A nanobody against Ornithinimicrobium PqqD

The starting design is a nanobody (VHH) that lays its CDR3 loop along an exposed strand of coenzyme PQQ synthesis protein D (PqqD) from Ornithinimicrobium. All structures and binding changes here come from computer predictions of each variant's interface, not from measurement. Numbering runs sequentially along each chain.

Target: MTAWERGEGWGVVDRPDGSDRGGCLYAASLVSGEIMVLQGAAAAVARAALESLDTTAIREAAAADLGVGQDEVDEDVVDELLEELVTLGLLRSR

Starting design: QVQLQESGGGLVQAGGSLRLSCAASGNTFNIDAMGWYRQAPGKERELVAGIAIGGSTFYADSVKGRFTISRDNAKNTVYLQMNSLKPEDTAVYYCAVLVKRGRFPLIGFYYWGQGTQVTVSS

The binder's L106, G108 and Y110 form backbone hydrogen bonds with the target's Q39, V37 and I35, much as neighbouring strands do in a sheet. Binder I107 and F109 cover a hydrophobic patch around target M36 and L88, and binder F104 rests against E80, L81 and E84 on a target helix. Target E34 takes a salt bridge from binder R101 and a hydrogen bond from binder Y111. Each mutant is built on the best design so far and compared with it.

The first mutant, R103->K with Y110->D, ranks worse than the start. Binder R103 only grazes target E80 and E84, whereas Y110 lies across target Y26, I35 and V37. Aspartate offers much less surface than tyrosine, but the mutant cannot be placed reliably, so its contacts give no explanation.

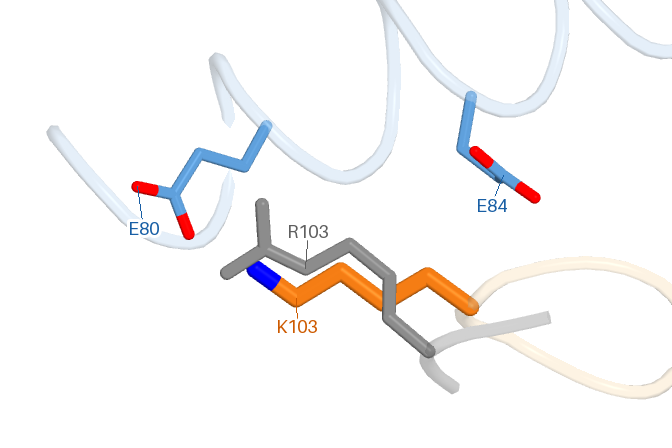
R103->K overlaid on the earlier pose near target E80 and E84, with the old side chain gray, the new one orange and target residues blue. Dashes in these pictures mark polar contacts in a single prediction; some don't hold up in repeat predictions, and the text doesn't count them.

Combining F104->T, L106->I, I107->L and F109->Y is expected to reduce affinity. These swaps alter the binder's hydrophobic face on the target's helix and strand, removing one ring and adding a hydroxyl to the other. No dependable pose emerges to show which matters.

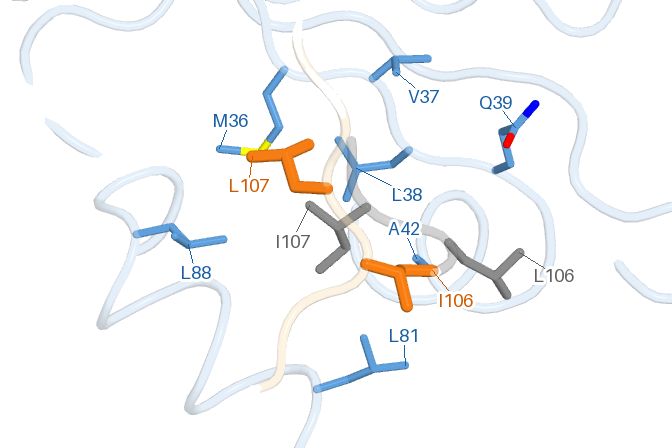
I107->L and L106->I overlaid on the earlier pose, with target M36, L38, Q39 and L88.

With R101->K and F109->M, the design ranks worse. Both original residues touch target E34, and F109 also covers M36 and L88. Lysine keeps the charge and methionine stays nonpolar, so shape may count here, though the mutant's position is too uncertain to tell.

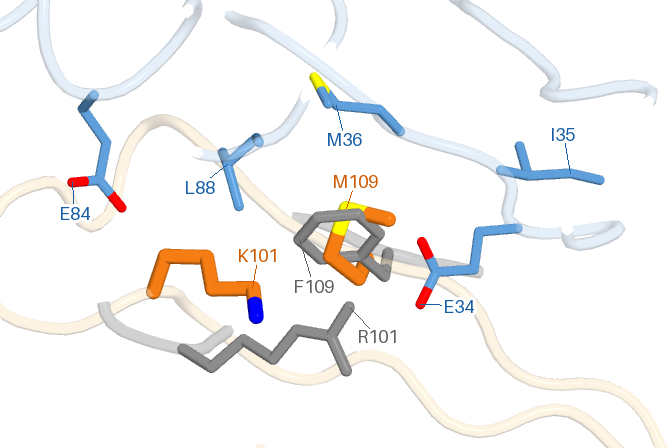
F109->M and R101->K beside target E34, M36 and L88.

F104->L, L106->I and Y111->R together are expected to reduce affinity. The binder gives up the ring against the target helix and the tyrosine bonded to target E34. Arginine could in principle pair with that glutamate, but there is no trustworthy pose in which to check.

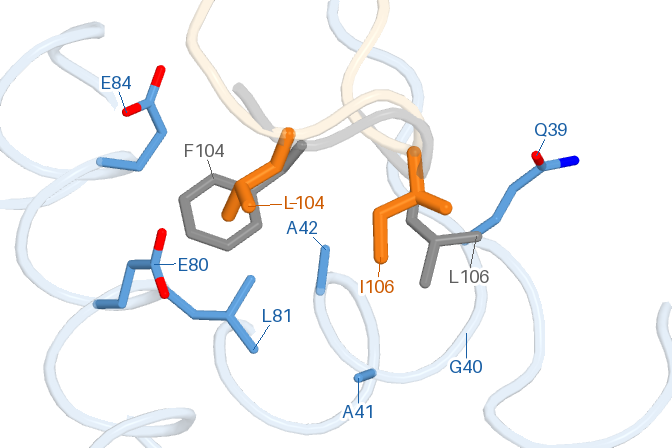
L106->I and F104->L near target Q39, A41, L81 and E84.

The mutant carrying G102->A, F104->L, L106->I and F109->W ranks worse. Binder G102 only brushes target E84, but alanine restricts the backbone, and tryptophan needs more room over target M36 and L88. Either could disturb the loop, whose placement is again unresolved.

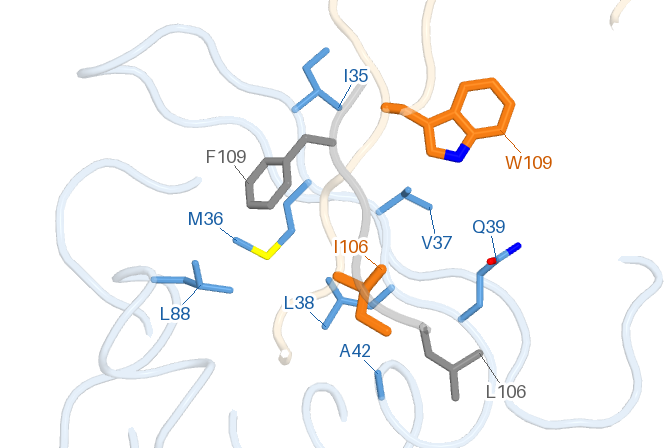
F109->W and L106->I overlaid on the earlier pose, with target M36, Q39 and L88.

R103->T, F104->M, F109->H and Y110->M are jointly expected to reduce affinity. All three aromatic residues being replaced lie against the target, and histidine brings polarity to its M36 and L88 patch. Poorer packing is plausible, although no firm pose supports it. The start remains the best design so far.

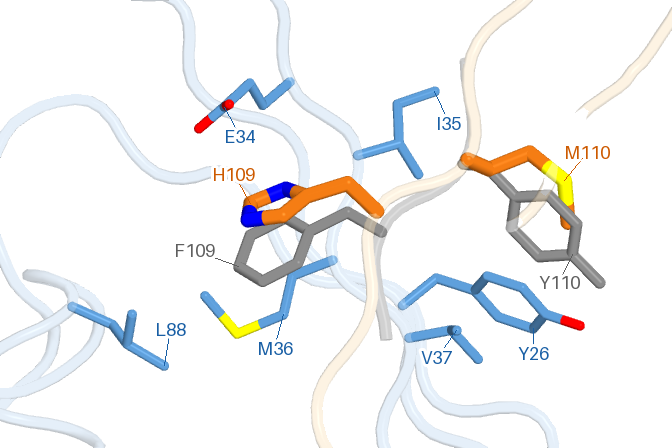
Y110->M and F109->H overlaid on the earlier pose, with target Y26, I35, M36 and V37.

Pairing I53->Y with L106->E ranks better, and both swaps are kept. Binder position 53, in CDR2, has no consistent contact before or after. E106 retains the backbone bond and side-on contact with target Q39, while L106's contacts with target G40 and A41 drop away. A polar side chain may suit this loop edge, but no new contact accounts for the gain.

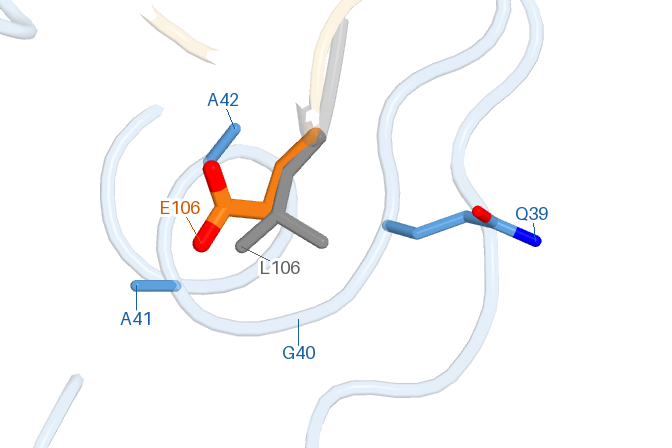
L106->E beside target Q39, G40, A41 and A42.

F29->S with R101->N is expected to enhance affinity, and this becomes the best design so far. Binder position 29, in CDR1, stays clear of the target. N101 trades the salt bridge with target E34 for a hydrogen bond to target E84. Binder I107 gains target L81 and L85 and loses A42, while Y111 loses its packing against target E34. Closer seating on the helix may help, but the swaps' effects cannot be separated.

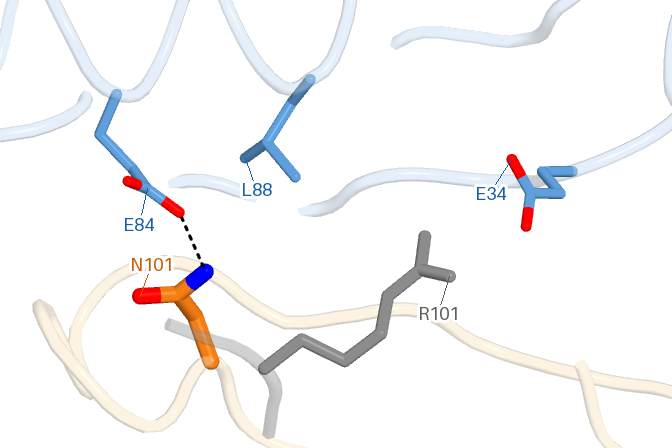
R101->N with target E34, E84 and L88.

The combination of R103->K, G108->Y and Y110->L ranks about the same and is not kept. Binder Y108 adds contact with target V37 and Q39, while L110 loses tyrosine's hold on target I35 and V37. Both backbone bonds survive. Binder R103 by now forms salt bridges with target E80 and E84, which lysine gives up, and I107 leaves target L81 and L85. Gains and losses may cancel.

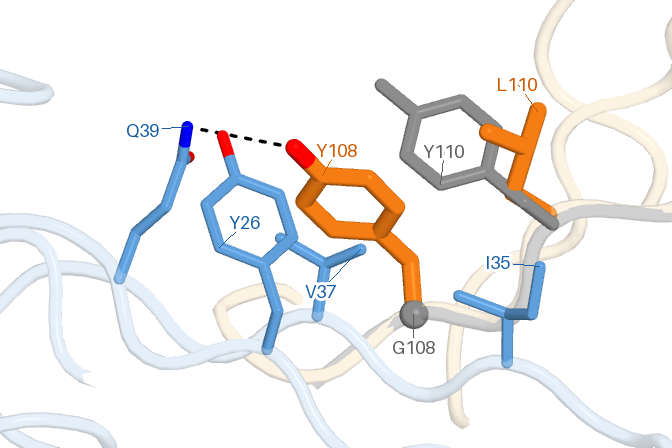
G108->Y and Y110->L along target Y26, I35, V37 and Q39.

F58->D, G108->L and Y110->D together rank better, and all are carried forward. Binder position 58, in CDR2, makes no lasting contact. L108 reaches target Q39, D110 still touches target I35 but not V37, and binder R103 settles against target E84. The backbone bonds persist, and leucine, being less flexible than glycine, may steady the paired strand. That is an inference, since no swap is tested alone.

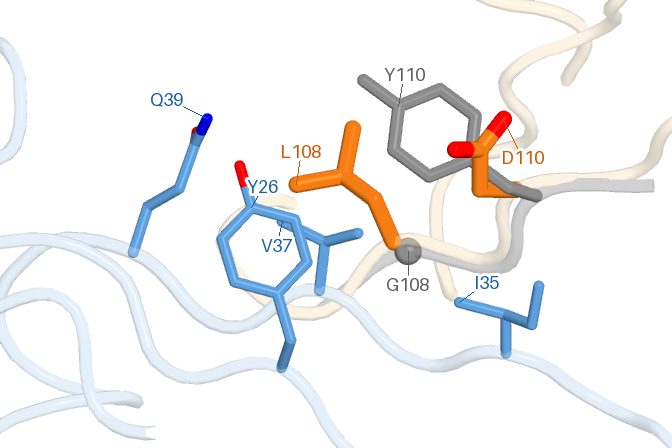
G108->L and Y110->D along target Y26, I35, V37 and Q39.

A mutant with F104->A, L108->F and D110->Y is expected to reduce affinity sharply. Binder A104 reaches only target E84, leaving E80 and L81, and I107 also loses target L81. F108 gives up target Q39, while Y110 regains target V37. Since tyrosine at 110 and an aromatic at 108 have both been tolerated, losing the ring on the helix is the likeliest cause.

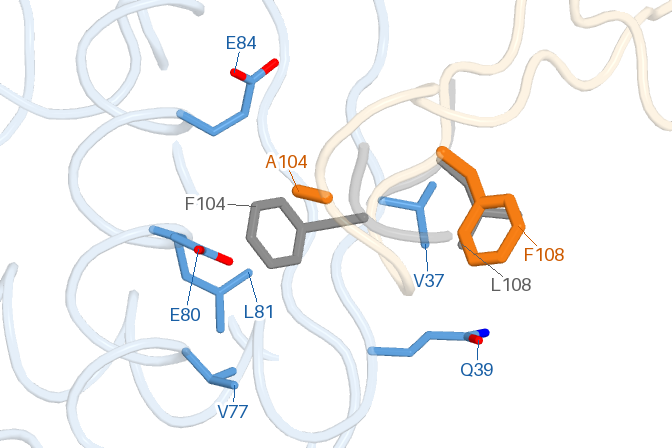
L108->F and F104->A with target V37, Q39, E80, L81 and E84.

F104->Y, E106->R and D110->G in combination rank far worse. In the best design so far, binder E106 accepts a hydrogen bond from the backbone of target A41, a role arginine's side chain cannot fill. Tyrosine adds a hydroxyl near target L81, and glycine may loosen the pairing with target I35. Without a credible pose, these remain possibilities.

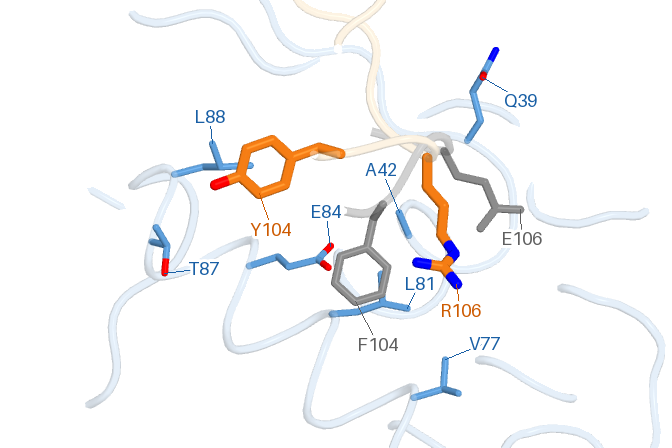
E106->R and F104->Y near target Q39, A42, L81 and E84.

Together, A33->I, K100->R, N101->R and R103->K are expected to enhance affinity, and all enter the best design so far. Binder positions 33 and 100 have no regular target contact. R101 restores the salt bridge with target E34, while K103 forms one with target E80 and bonds to E84 through its backbone. Binder Y111 again rests against target E34, I107 exchanges target L81 and L88 for A42 and E84, and L108 leaves target Q39.

Engaging acidic residues on both strand and helix may explain the gain. Context evidently matters: K103 and D110 ranked worse together on the starting design, and R101 was earlier removed in an improved mutant.

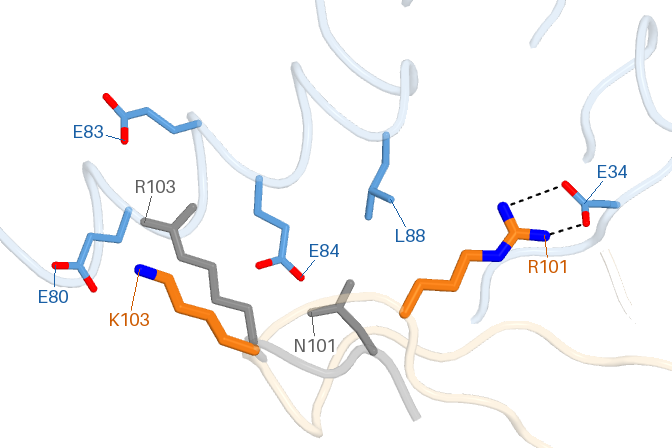
R103->K and N101->R among target E34, E80 and E84.

Introducing F104->I and F109->G ranks far worse. Binder I104 touches the same helix residues as phenylalanine, but G109 abandons target E34, M36 and L88 and only skims I35. Binder I107 also loses target M36, and K103 loses its bonds to the helix. New contacts from L108 and D110 to target Q39 and V37 apparently cannot make up for uncovering the hydrophobic patch.

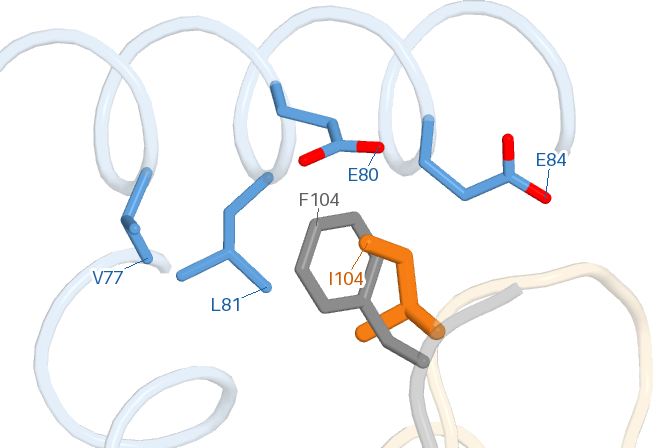
F104->I against target V77, E80, L81 and E84.

E106->L with L108->T is expected to reduce affinity greatly. Both binder positions keep their backbone bonds, and L106 still touches target Q39. Binder I107 shifts from target E84 toward L38 and L88, and D110 from target I35 to V37. These small changes do not explain so large a drop.

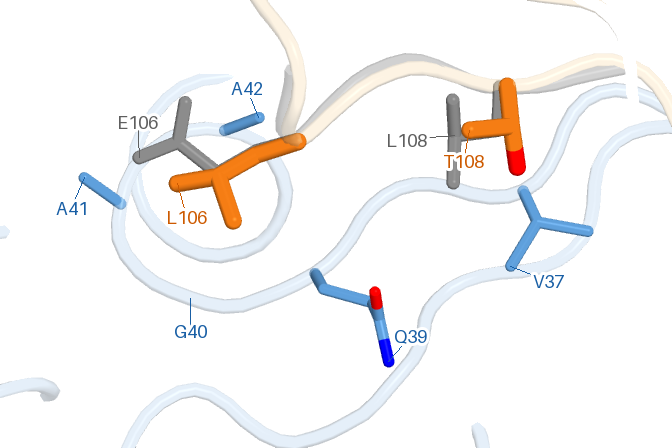
E106->L and L108->T beside target V37, Q39, G40 and A41.

The mutant with F104->N, I107->M and F109->L ranks far worse, and it docks differently. Binder N104 leaves the helix site to hydrogen-bond with target D74 and touch E72. M107 moves to target A41, A42, V77 and L81, while L109 covers target M36, L38 and L81. The original side chains probably help fix where the loop sits.

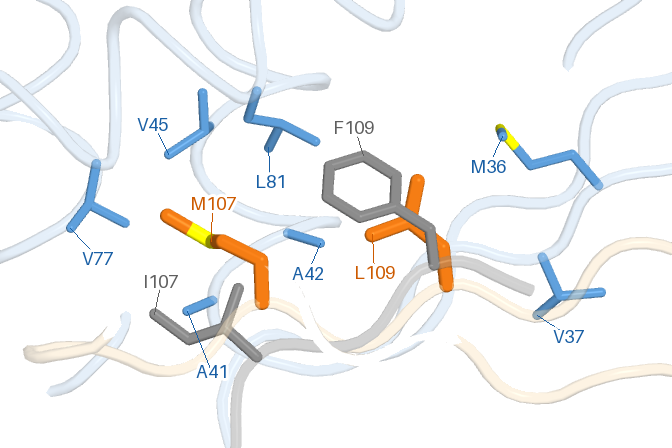
I107->M and F109->L near target M36, A42, V77 and L81, with the old binder overlaid on the mutant's pose.

K103->R, I107->T, L108->V and Y111->L are together expected to reduce affinity substantially. Threonine puts a hydroxyl where binder I107 meets target M36, A42 and L85, and leucine cannot supply Y111's hydrogen bond to target E34. Both are plausible costs, but the mutant finds no convincing pose.

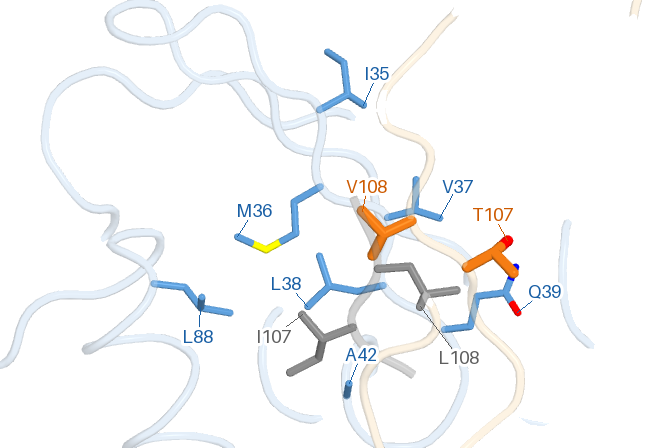
I107->T and L108->V overlaid on the earlier pose, with target M36, V37, Q39 and A42.

G102->A with F109->L ranks worse. Binder L109 keeps target M36 but loses E34 and L88, and A102 no longer grazes target E84. Binder R101 switches its salt bridge from target E34 to E84, K103 loses its backbone bond, and I107 leaves target A42, although E106 gains target G40 and A41. Leucine seems to cover too little of the patch, but alanine may contribute.

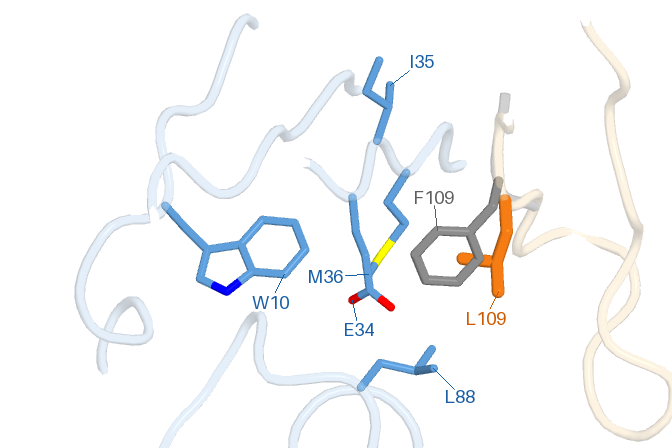
F109->L with target E34, M36 and L88.

E106->F plus I107->L is expected to reduce affinity by a wide margin. Binder F106 keeps glutamate's contacts with target Q39. L107 still touches target M36 and L85 but trades A42 and E84 for L38, and binder K103 loses its backbone bond to target E84. Isoleucine may fit between strand and helix better, or the lost charge at 106 may matter.

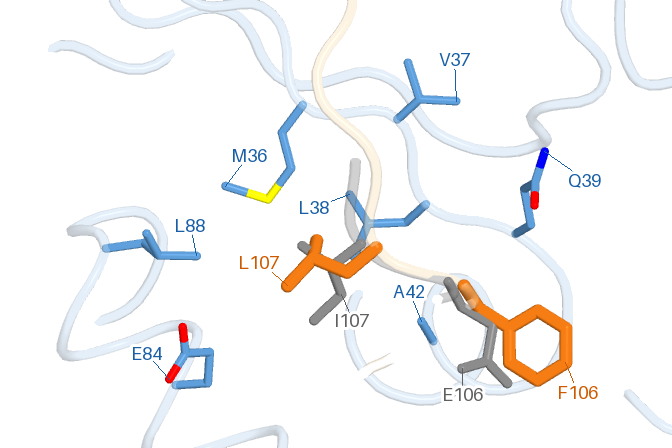
I107->L and E106->F with target M36, L38, Q39, A42 and E84.

The best design overall is the mutant that added A33->I, K100->R, N101->R and R103->K. Relative to the start it carries F29->S, A33->I, I53->Y, F58->D, K100->R, R103->K, L106->E, G108->L and Y110->D, with arginine back at 101. It ranks far better than the start, and its predicted interface is moderately confident.

Final design: QVQLQESGGGLVQAGGSLRLSCAASGNTSNIDIMGWYRQAPGKERELVAGIAYGGSTDYADSVKGRFTISRDNAKNTVYLQMNSLKPEDTAVYYCAVLVRRGKFPEILFDYWGQGTQVTVSS

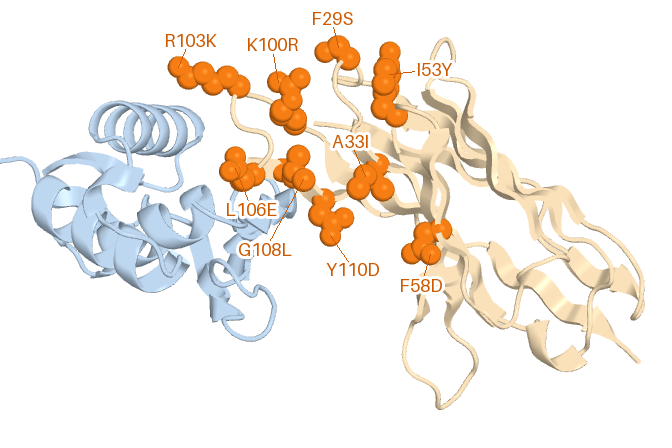
The whole final complex, with the target pale blue, the binder pale orange and side chains that differ from the start as orange spheres.

For this target, the predictions favor a CDR3 whose positions 106, 108 and 110 pair through the backbone with target Q39, V37 and I35. The hydrophobic anchors are binder F104 against the target's E80, L81 and E84, I107 between its M36 and L85, and F109 over its M36 and L88. Every mutant that changes one of these ranks worse, even with similar side chains, though always alongside other swaps.

Around that core, the predictions favor partners for the target's glutamates: binder R101 and Y111 at E34, and K103 at E80, with asparagine at 101 and arginine at 103 workable in earlier designs. Glutamate is preferred at binder 106, and leucine at 108 with aspartate at 110 is the best-ranked pairing, though those two positions allow some variety. The changes to avoid are shrinking, reshaping or adding polarity to the anchors, replacing Y111, and exchanging E106 for a hydrophobic or positive residue.